An exposed beta strand poses a particular chemical problem. Its backbone offers hydrogen bonds that almost any other strand could satisfy, so a binder must also suit the mixture of oily, polar and charged groups around it. Our target, a DUF4412 domain-containing protein from Bacteroidota, presented such a site. All the structures and binding outcomes here were computed, and none came from an assay.

The target: MKNVFIFILMLLSASTMSYSQQASLTIINKSEREMTTKVMQGTEKKSTLHKTVTIAPKGKELIYFSETGRYFTKTMAVLLSKDTLTLNDTLYSKGTPFEVIADSKRGYSNITMKFIVKESKKPILDGSFPITRKEYDEN

The starting minibinder, of 67 residues: MSEAERIGREIVEELRAAHPDEEATYVLWITTHPNADGGVRVRVEVEFSILRDGFEVDITRTVEFTV

Computed backbone of the complex, before any changes:
């Protein structure tokens, strides 16, 4: 009859979660480019997509992890300004592999990475390796 | 050396091994809090910063255990 309210009250009590024991990556986009970053789990030869995030110019995004493992990023960074000399200039890059610990015994990693683009005739995402569009699109 | 300090040092060594060619600094934090059940919760935090052009990558690793 009207028992739906009882279930709703139980759900409300569960809504006060804490993030104190979660592994995470915060990506801070310090550039004027829109970034679409794939967080890959595994190695270059055998990886799976964990999460894709779009990060506004000068914005940031937070990615959570539930598994201990080895991860790396692949980023597509697009310069969106129409009043520049660029024609939707796009770069693709691959980040250095990193470990994430997500385990009650070993602990939880909370990582912050600042993505900086050195704008020039050949723009470069700092601390990363350029890749092709095909390499970015794989997997 | 306390157990918490040993765990913190092991975390630092693990992080250094994962970033062998990087210049890095770290801060180790150890805090304790009483549990409702009578034990003491120990929190070990390592803040590990990789220095390239300043502080480009910050890694915090947190371990909790009860004594």
């Amino acid at each position: 009859m009207k028992n739906v309210f009882i279930f709703i009250l139980m759900l409300l009590s569960a809504s006060t979660m804490s993030y104190s024991q979660q592994a995470s990556l915060t990506i801070i986009n310090k550039s004027e480019r829109e970034m679409t970053t794939k967080v890959m789990q595994g190695t270059e030869k055998k990886s799976t997509l964990h999460k894709t995030v779009t990060i506004a110019p000068k914005g940031k995004e937070l990615i959570y992890f539930s598994e201990t493992g080895r991860y790396f990023t692949k980023t597509m960074a697009v310069l969106l300004s129409k009043d520049t000399l660029t024609l939707n200039d796009t770069l693709y890059s691959k980040g250095t592999p990193f470990e994430v610990i997500a385990d009650s015994k070993r602990g939880y990693s909370n990582i912050t990475m600042k993505f900086i683009v050195k704008e020039s005739k050949k723009p470069i995402l700092d601390g990363s390796f350029p890749i092709t569009r095909k390499e970015y699109d794989e997997n | 050396m306390s157990e918490a300090e040993r765990i913190g040092r092991e975390i630092v060594e693990e992080l250094r091994a994962a970033h062998p060619d990087e210049e890095a600094t770290y801060v180790l934090w150890i805090t304790t809090h009483p549990n409702a059940d009578g034990g003491v919760r120990v929190r070990v935090e390592v803040e590990f910063s990789i220095l390239r052009d300043g502080f480009e990558v910050d890694i915090t690793r947190t371990v909790e255990f009860t004594v």

In the starting model, the binder's third strand lay along the target's strand, with binder Asp58, Thr60 and Thr62 making backbone hydrogen bonds to target Thr112, Asn110 and Tyr108, respectively. Binder Ile59 rested against target Ile111, and Glu14, on the binder's helix, formed a salt bridge with target Arg106. Every replacement was made in the binder, on the best design so far.

## Step 1: Thr62Tyr

The Thr62Tyr variant was one to drop, predicted to bind worse than the start. Threonine had paired through its backbone with target Tyr108, whereas the tyrosine variant could not be placed reliably. Perhaps the large ring was hard to accommodate.

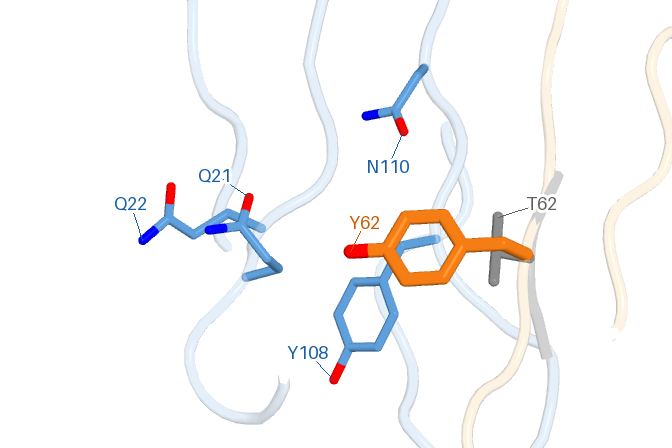
Thr62Tyr, with the old side chain gray, the new one orange, and target Gln21, Gln22, Tyr108 and Asn110 blue. In every panel, a dashed line is a polar contact in that particular model; the text counts only contacts that most of the models share.

## Step 2: Val63Asp

The verdict on Val63Asp was much weaker predicted binding. Valine had rested on Gly107 in a target loop, and with aspartate no convincing complex emerged. Burying a charge there probably cost too much lost hydration.

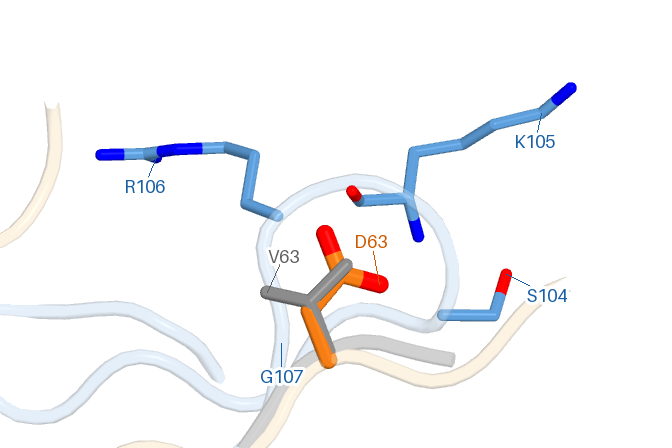
Val63Asp, overlaid on the earlier pose, beside target Ser104 through Gly107.

## Step 3: Arg61Ile

If tested, Arg61Ile was expected to come out far behind the start. Arginine had lain against target Ile101 and Gly107 while hydrogen bonding to the backbone of target Arg106. Isoleucine's side chain cannot make that bond, which may explain why the variant's placement was uncertain.

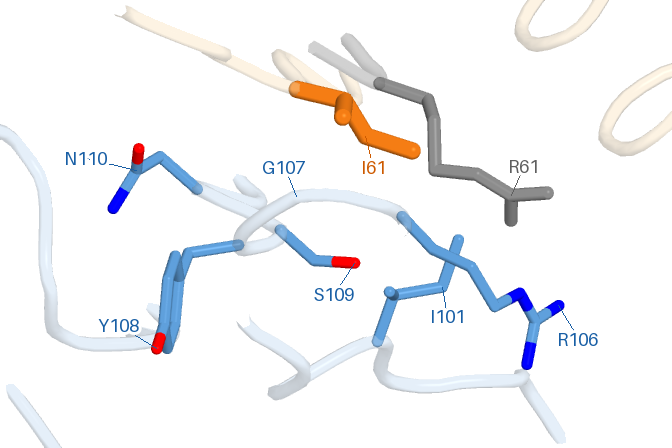
Arg61Ile with target Ile101 and Arg106 through Asn110.

## Step 4: Arg61Tyr

The Arg61Tyr variant was predicted to show much weaker binding than the start, and its position was unresolved. Tyrosine can both pack and donate a hydrogen bond, but its rigid ring presumably could not follow arginine's path to the target backbone.

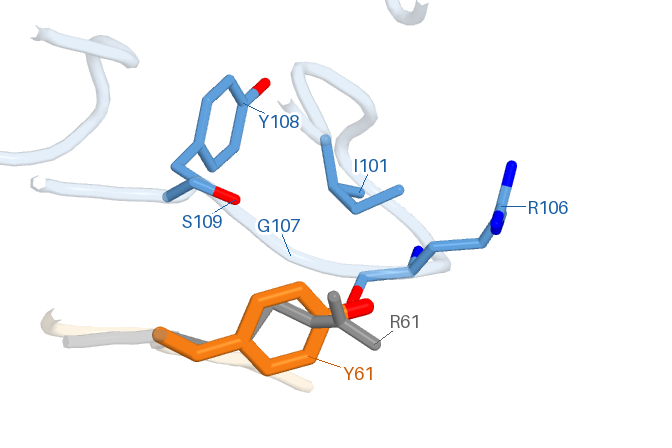
Arg61Tyr, overlaid on the earlier pose, near target Ile101, Arg106 and Gly107.

## Step 5: Val57Glu

The computed effect of Val57Glu was a large loss of binding. This third-strand valine had grazed target Ile111, Thr112 and Met113, and glutamate left no dependable arrangement. A carboxylate probably suited that largely oily patch poorly.

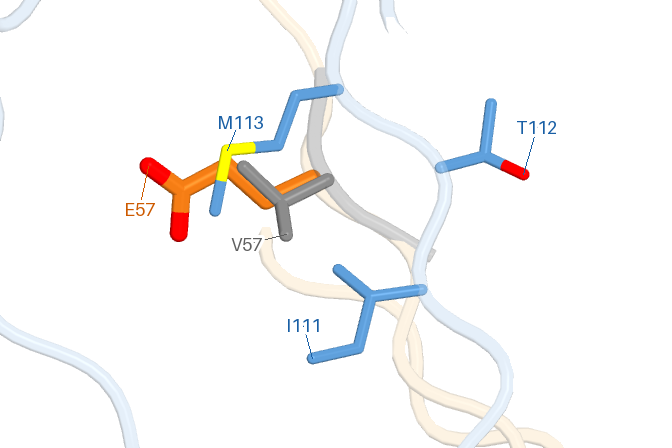
Val57Glu, overlaid on the earlier pose, with target Ile111, Thr112 and Met113.

## Step 6: Phe55Glu

With Phe55Glu, the modelled complex seemed far more loosely bound. Phenylalanine, early in the third strand, had only brushed target Lys114, so lost packing explained little. Repulsion from nearby target Asp126 was possible, but the structure was too uncertain to say.

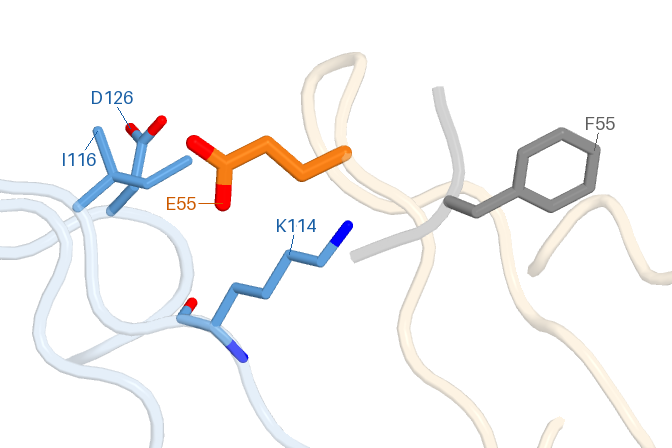
Phe55Glu, overlaid on the earlier pose, near target Lys114, Ile116 and Asp126.

## Step 7: Val63Leu

Val63Leu was a keeper, predicted to bind better than the start. Where valine had packed only against target Gly107, leucine also reached Lys105 and Arg106, and binder Arg61 gained contact with target Tyr108. The longer nonpolar side chain apparently fitted the loop better, and this became the best design so far.

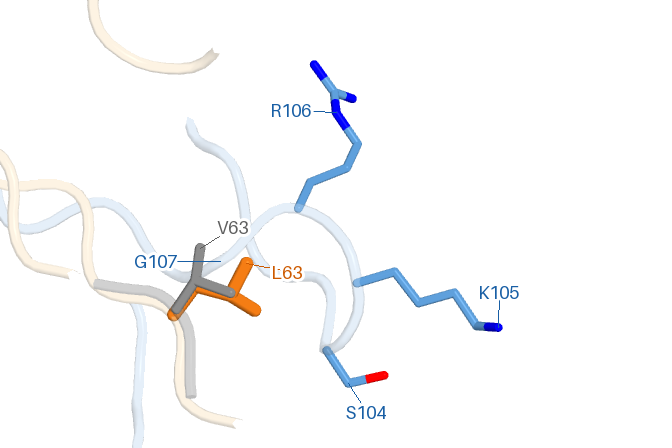
Val63Leu, with the old binder overlaid on the new pose, beside target Ser104 through Gly107.

## Step 8: Tyr26Arg, Phe55Trp, Val57Ile, Leu63Met

For Tyr26Arg, Phe55Trp, Val57Ile and Leu63Met together, the computed verdict was sharply worsened binding. Binder Phe55, Val57 and Leu63 had touched target Gly127, Met113 and the Lys105 loop, respectively, while first-strand Tyr26 had no lasting contact. The variant found no clear seat, and no single replacement could be blamed.

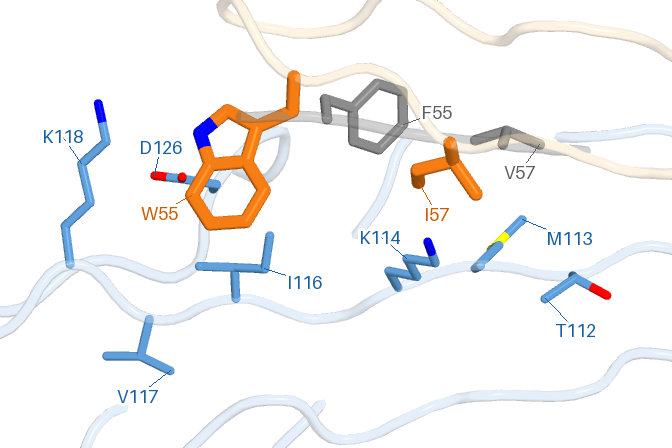
Phe55Trp and Val57Ile, overlaid on the earlier pose, near target Met113, Lys114, Ile116 and Asp126.

## Step 9: Ile30Lys

In a test, Ile30Lys would be expected to fall behind the best design so far. Neither residue at this first-strand position held contact with the target, yet binder Arg61 lost its packing against target Tyr108. The effect was presumably indirect, perhaps through the binder's own fold.

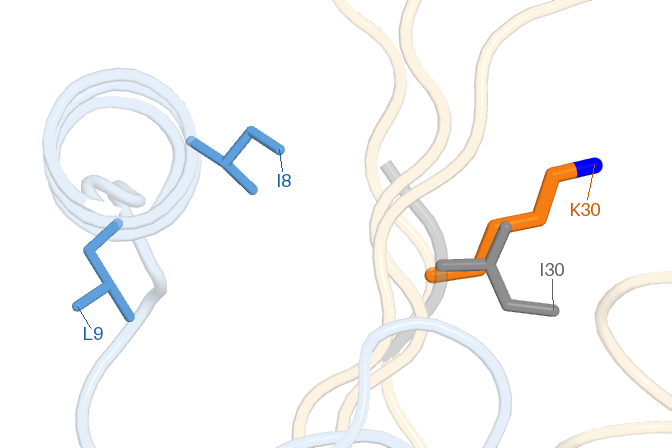
Ile30Lys with target Ile8 and Leu9.

## Step 10: Glu23Phe, Gly54Ser, Thr60Tyr, Leu63Phe

The variant with Glu23Phe, Gly54Ser, Thr60Tyr and Leu63Phe was predicted to bind far more weakly. The binder's loop residues Glu23 and Gly54 had made little or no contact, but Thr60 had paired with target Asn110 and Leu63 had fitted the target's Lys105 loop. The new rings may have crowded the interface, though no trustworthy structure showed it.

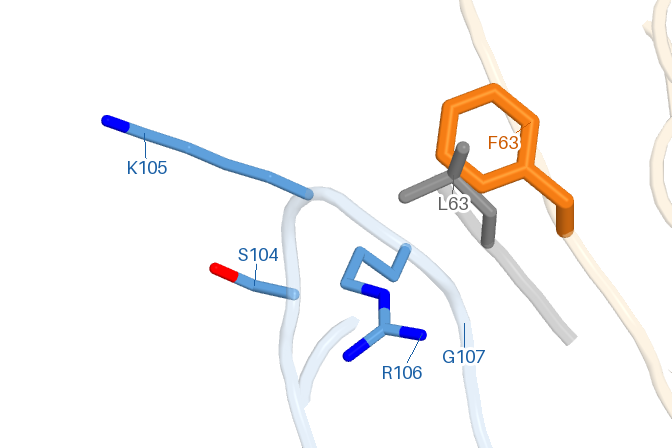
Leu63Phe beside target Ser104 through Gly107.

## Step 11: Asp53Asn, Phe55Ser, Val57Met, Asp58Thr

The joint effect of Asp53Asn, Phe55Ser, Val57Met and Asp58Thr was improved predicted binding, and all four were carried forward. The binder shifted, and its Met57 reached target Phe98, Ile111 and Met113, where valine had packed only against Met113. Binder Ser55 merely skimmed target Asp126 and Gly127, giving up phenylalanine's packing, and Thr58 kept the backbone bond to target Thr112. The binder's loop residue 53 still had no steady contact, and its Arg61 left target Tyr108.

Flexible methionine spreading over an oily patch was a plausible explanation, but no variant isolated it.

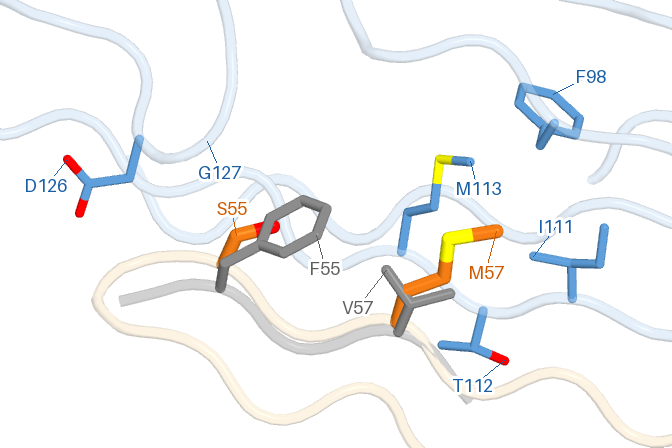
Val57Met and Phe55Ser with target Phe98, Ile111, Met113, Asp126 and Gly127.

## Step 12: Glu23Pro

With Glu23Pro, the modelled complex seemed about as tightly bound as before. The binder shifted, but this loop position had no sustained target contact in either form. The replacement was not kept.

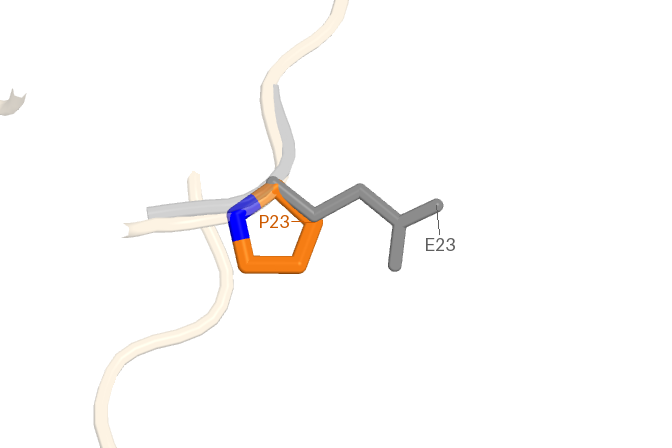
Glu23Pro, with the old binder overlaid on the new pose and no target residue close enough to draw.

## Step 13: Glu14Phe, Glu45Arg, Gly54Asp, Leu63Phe

The combination of Glu14Phe, Glu45Arg, Gly54Asp and Leu63Phe was dropped, with far worse predicted binding and no credible placement. It removed the salt bridge to target Arg106 and the leucine lying against target Lys105 and Gly107. It also put an acid where glycine had grazed target Ile116 and Asp126. Any of these might have mattered, as might the charge reversal on the binder's second strand, although Glu45 had made no steady contact.

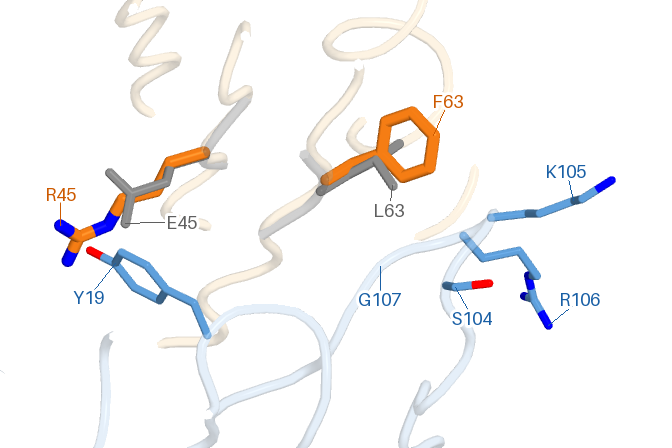
Leu63Phe and Glu45Arg, overlaid on the earlier pose, with target Tyr19 and Ser104 through Gly107.

## Step 14: Leu63Thr

The verdict on Leu63Thr was a steep fall in predicted binding. The binder moved, and threonine only skimmed the target loop where leucine had pressed against Lys105 and Gly107. It was probably too short and too polar.

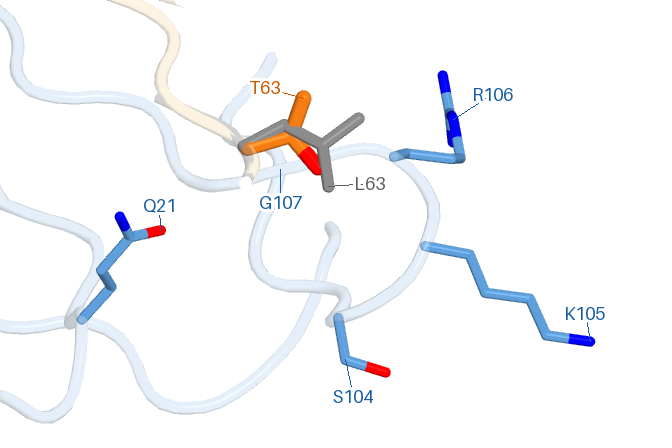
Leu63Thr, with the old binder overlaid on the new pose, near target Gln21 and Ser104 through Gly107.

## Step 15: Leu63His

If tested, Leu63His was expected to finish far behind the best design so far. Histidine still touched target Lys105 and Gly107, but the binder shifted, its Glu56 lost a backbone bond to target Lys114, and its Arg61 came off target Gly107. Reaching the loop seemed insufficient without leucine's shape and nonpolar surface.

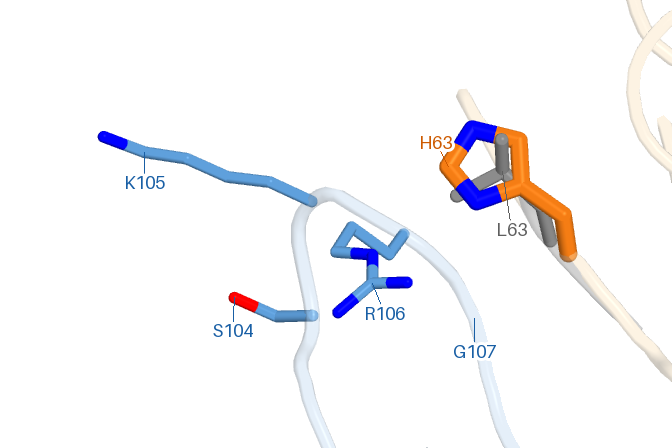
Leu63His beside target Ser104 through Gly107.

## Step 16: Arg52Ile

The Arg52Ile variant was predicted to show much stronger binding and became the best design so far. Arginine, at the end of the second strand, had scarcely reached target Thr96 and Gly127. Isoleucine nestled against both and against target Phe129, and made a backbone hydrogen bond with Gly127.

Next door, binder Asn53 now bonded to the backbones of target Gly127 and Ser128 and leaned on Phe129. Binder Glu56 gave up its backbone bond and salt bridge with target Lys114. A compact, oily side chain apparently let this end of the binder settle onto another target loop, outweighing that loss.

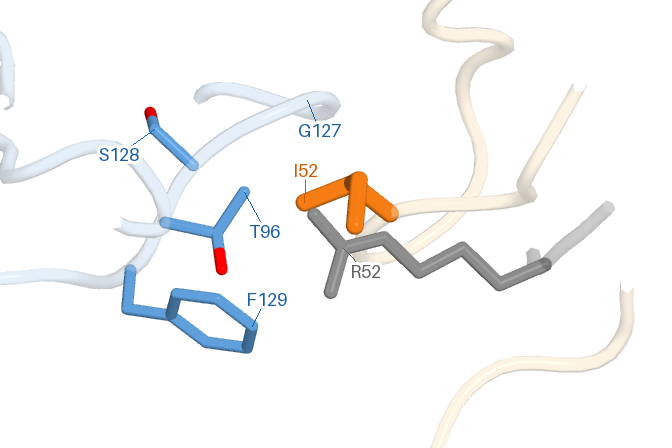
Arg52Ile, with the old binder overlaid on the new pose, near target Thr96, Gly127, Ser128 and Phe129.

## Step 17: Thr62Ile

Thr62Ile had little effect on computed binding and was not kept. The backbone bond to target Tyr108 remained, and binder Thr60 gained packing against target Asn110. Threonine and isoleucine both branch near the backbone, which may explain why they fitted where tyrosine had fared worse.

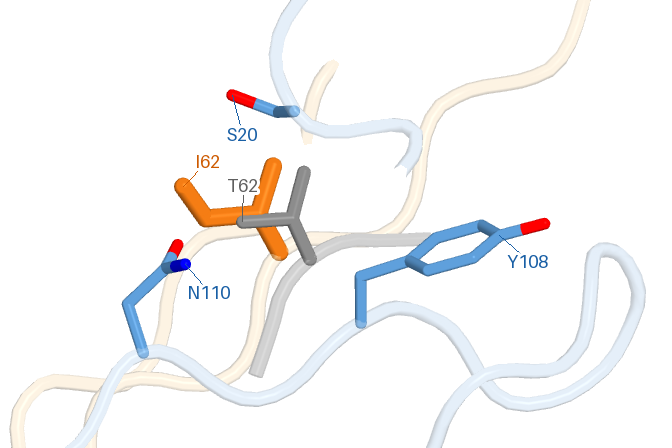
Thr62Ile with target Ser20, Tyr108 and Asn110.

## Step 18: Arg61Gln

With Arg61Gln, the modelled complex seemed much more loosely bound. Glutamine kept the contact with target Ile101 and the bond to Arg106's backbone, but lost target Gly107. The binder shifted, and its distant Ile52 and Asn53 lost part of their hold on the target's Gly127 loop. Arginine's full length may therefore have helped position the whole binder.

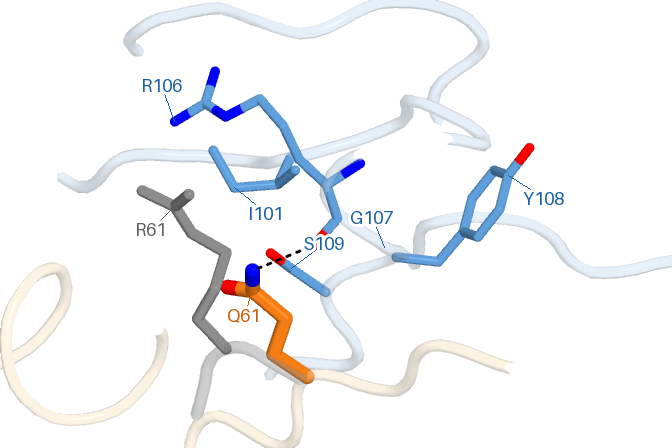
Arg61Gln with target Ile101 and Arg106 through Ser109.

## Step 19: Arg43Asn, Ser55His, Arg61Lys, Glu64Lys

The variant with Arg43Asn, Ser55His, Arg61Lys and Glu64Lys was one to discard, predicted to bind far worse and lacking a well-defined position. Binder Ser55 had bonded to the backbone of target Lys114 and touched Asp126. Binder Glu64 had only brushed target Gln21 and Ser104, and second-strand Arg43 had no steady contact. Earlier steps made the loss of binder Arg61 a suspect, but the replacements could not be separated.

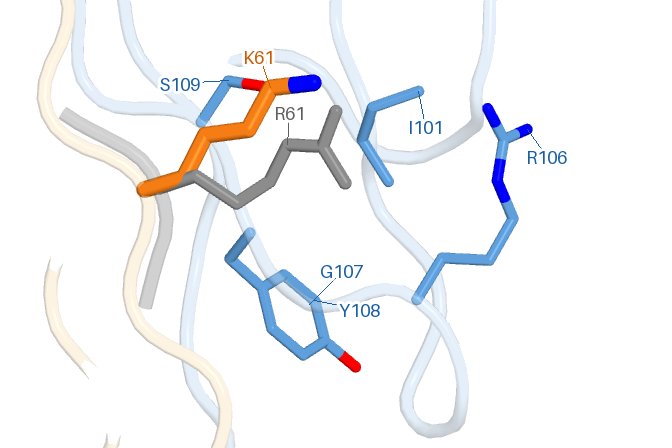
Arg61Lys, overlaid on the earlier pose, with target Ile101 and Arg106 through Ser109.

## What this target wants

The best design overall came from step 16 and carried Arg52Ile, Asp53Asn, Phe55Ser, Val57Met, Asp58Thr and Val63Leu. It was predicted to bind far better than the start, with a confidently modelled interface.

Its sequence: MSEAERIGREIVEELRAAHPDEEATYVLWITTHPNADGGVRVRVEVEFSILINGSEMTITRTLEFTV

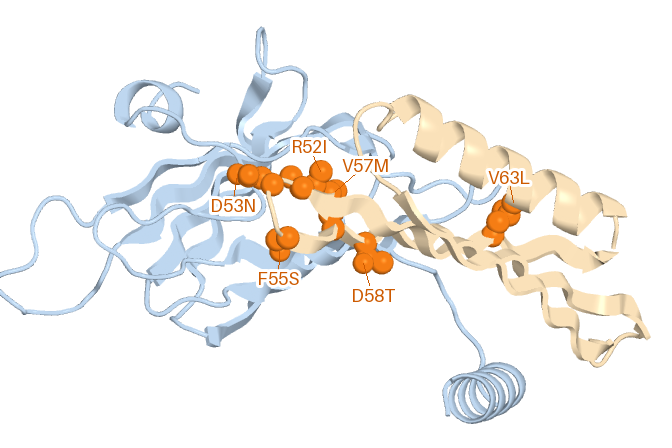
The final complex, with the target pale blue, the binder pale orange and side chains that differ from the start as orange spheres.

The predictions favored a paired strand held at both ends. In the middle, binder positions 58, 60 and 62 supplied backbone hydrogen bonds, with threonine or isoleucine suiting 62. Binder Met57 and Ile59 covered the oily patch around target Ile111.

At one end, the models preferred leucine at binder position 63 and arginine at 61, which combined long-reaching packing with a hydrogen bond, while binder Glu14 retained its salt bridge to target Arg106. At the other, they favored isoleucine at binder position 52 against target Thr96 and Phe129, with binder Asn53 and Ser55 bonding to the target backbone.

The predictions argued against acids at binder positions 55 and 57, polar or charged residues at 63, tyrosine at 62, lysine at 30, and every replacement tried for Arg61.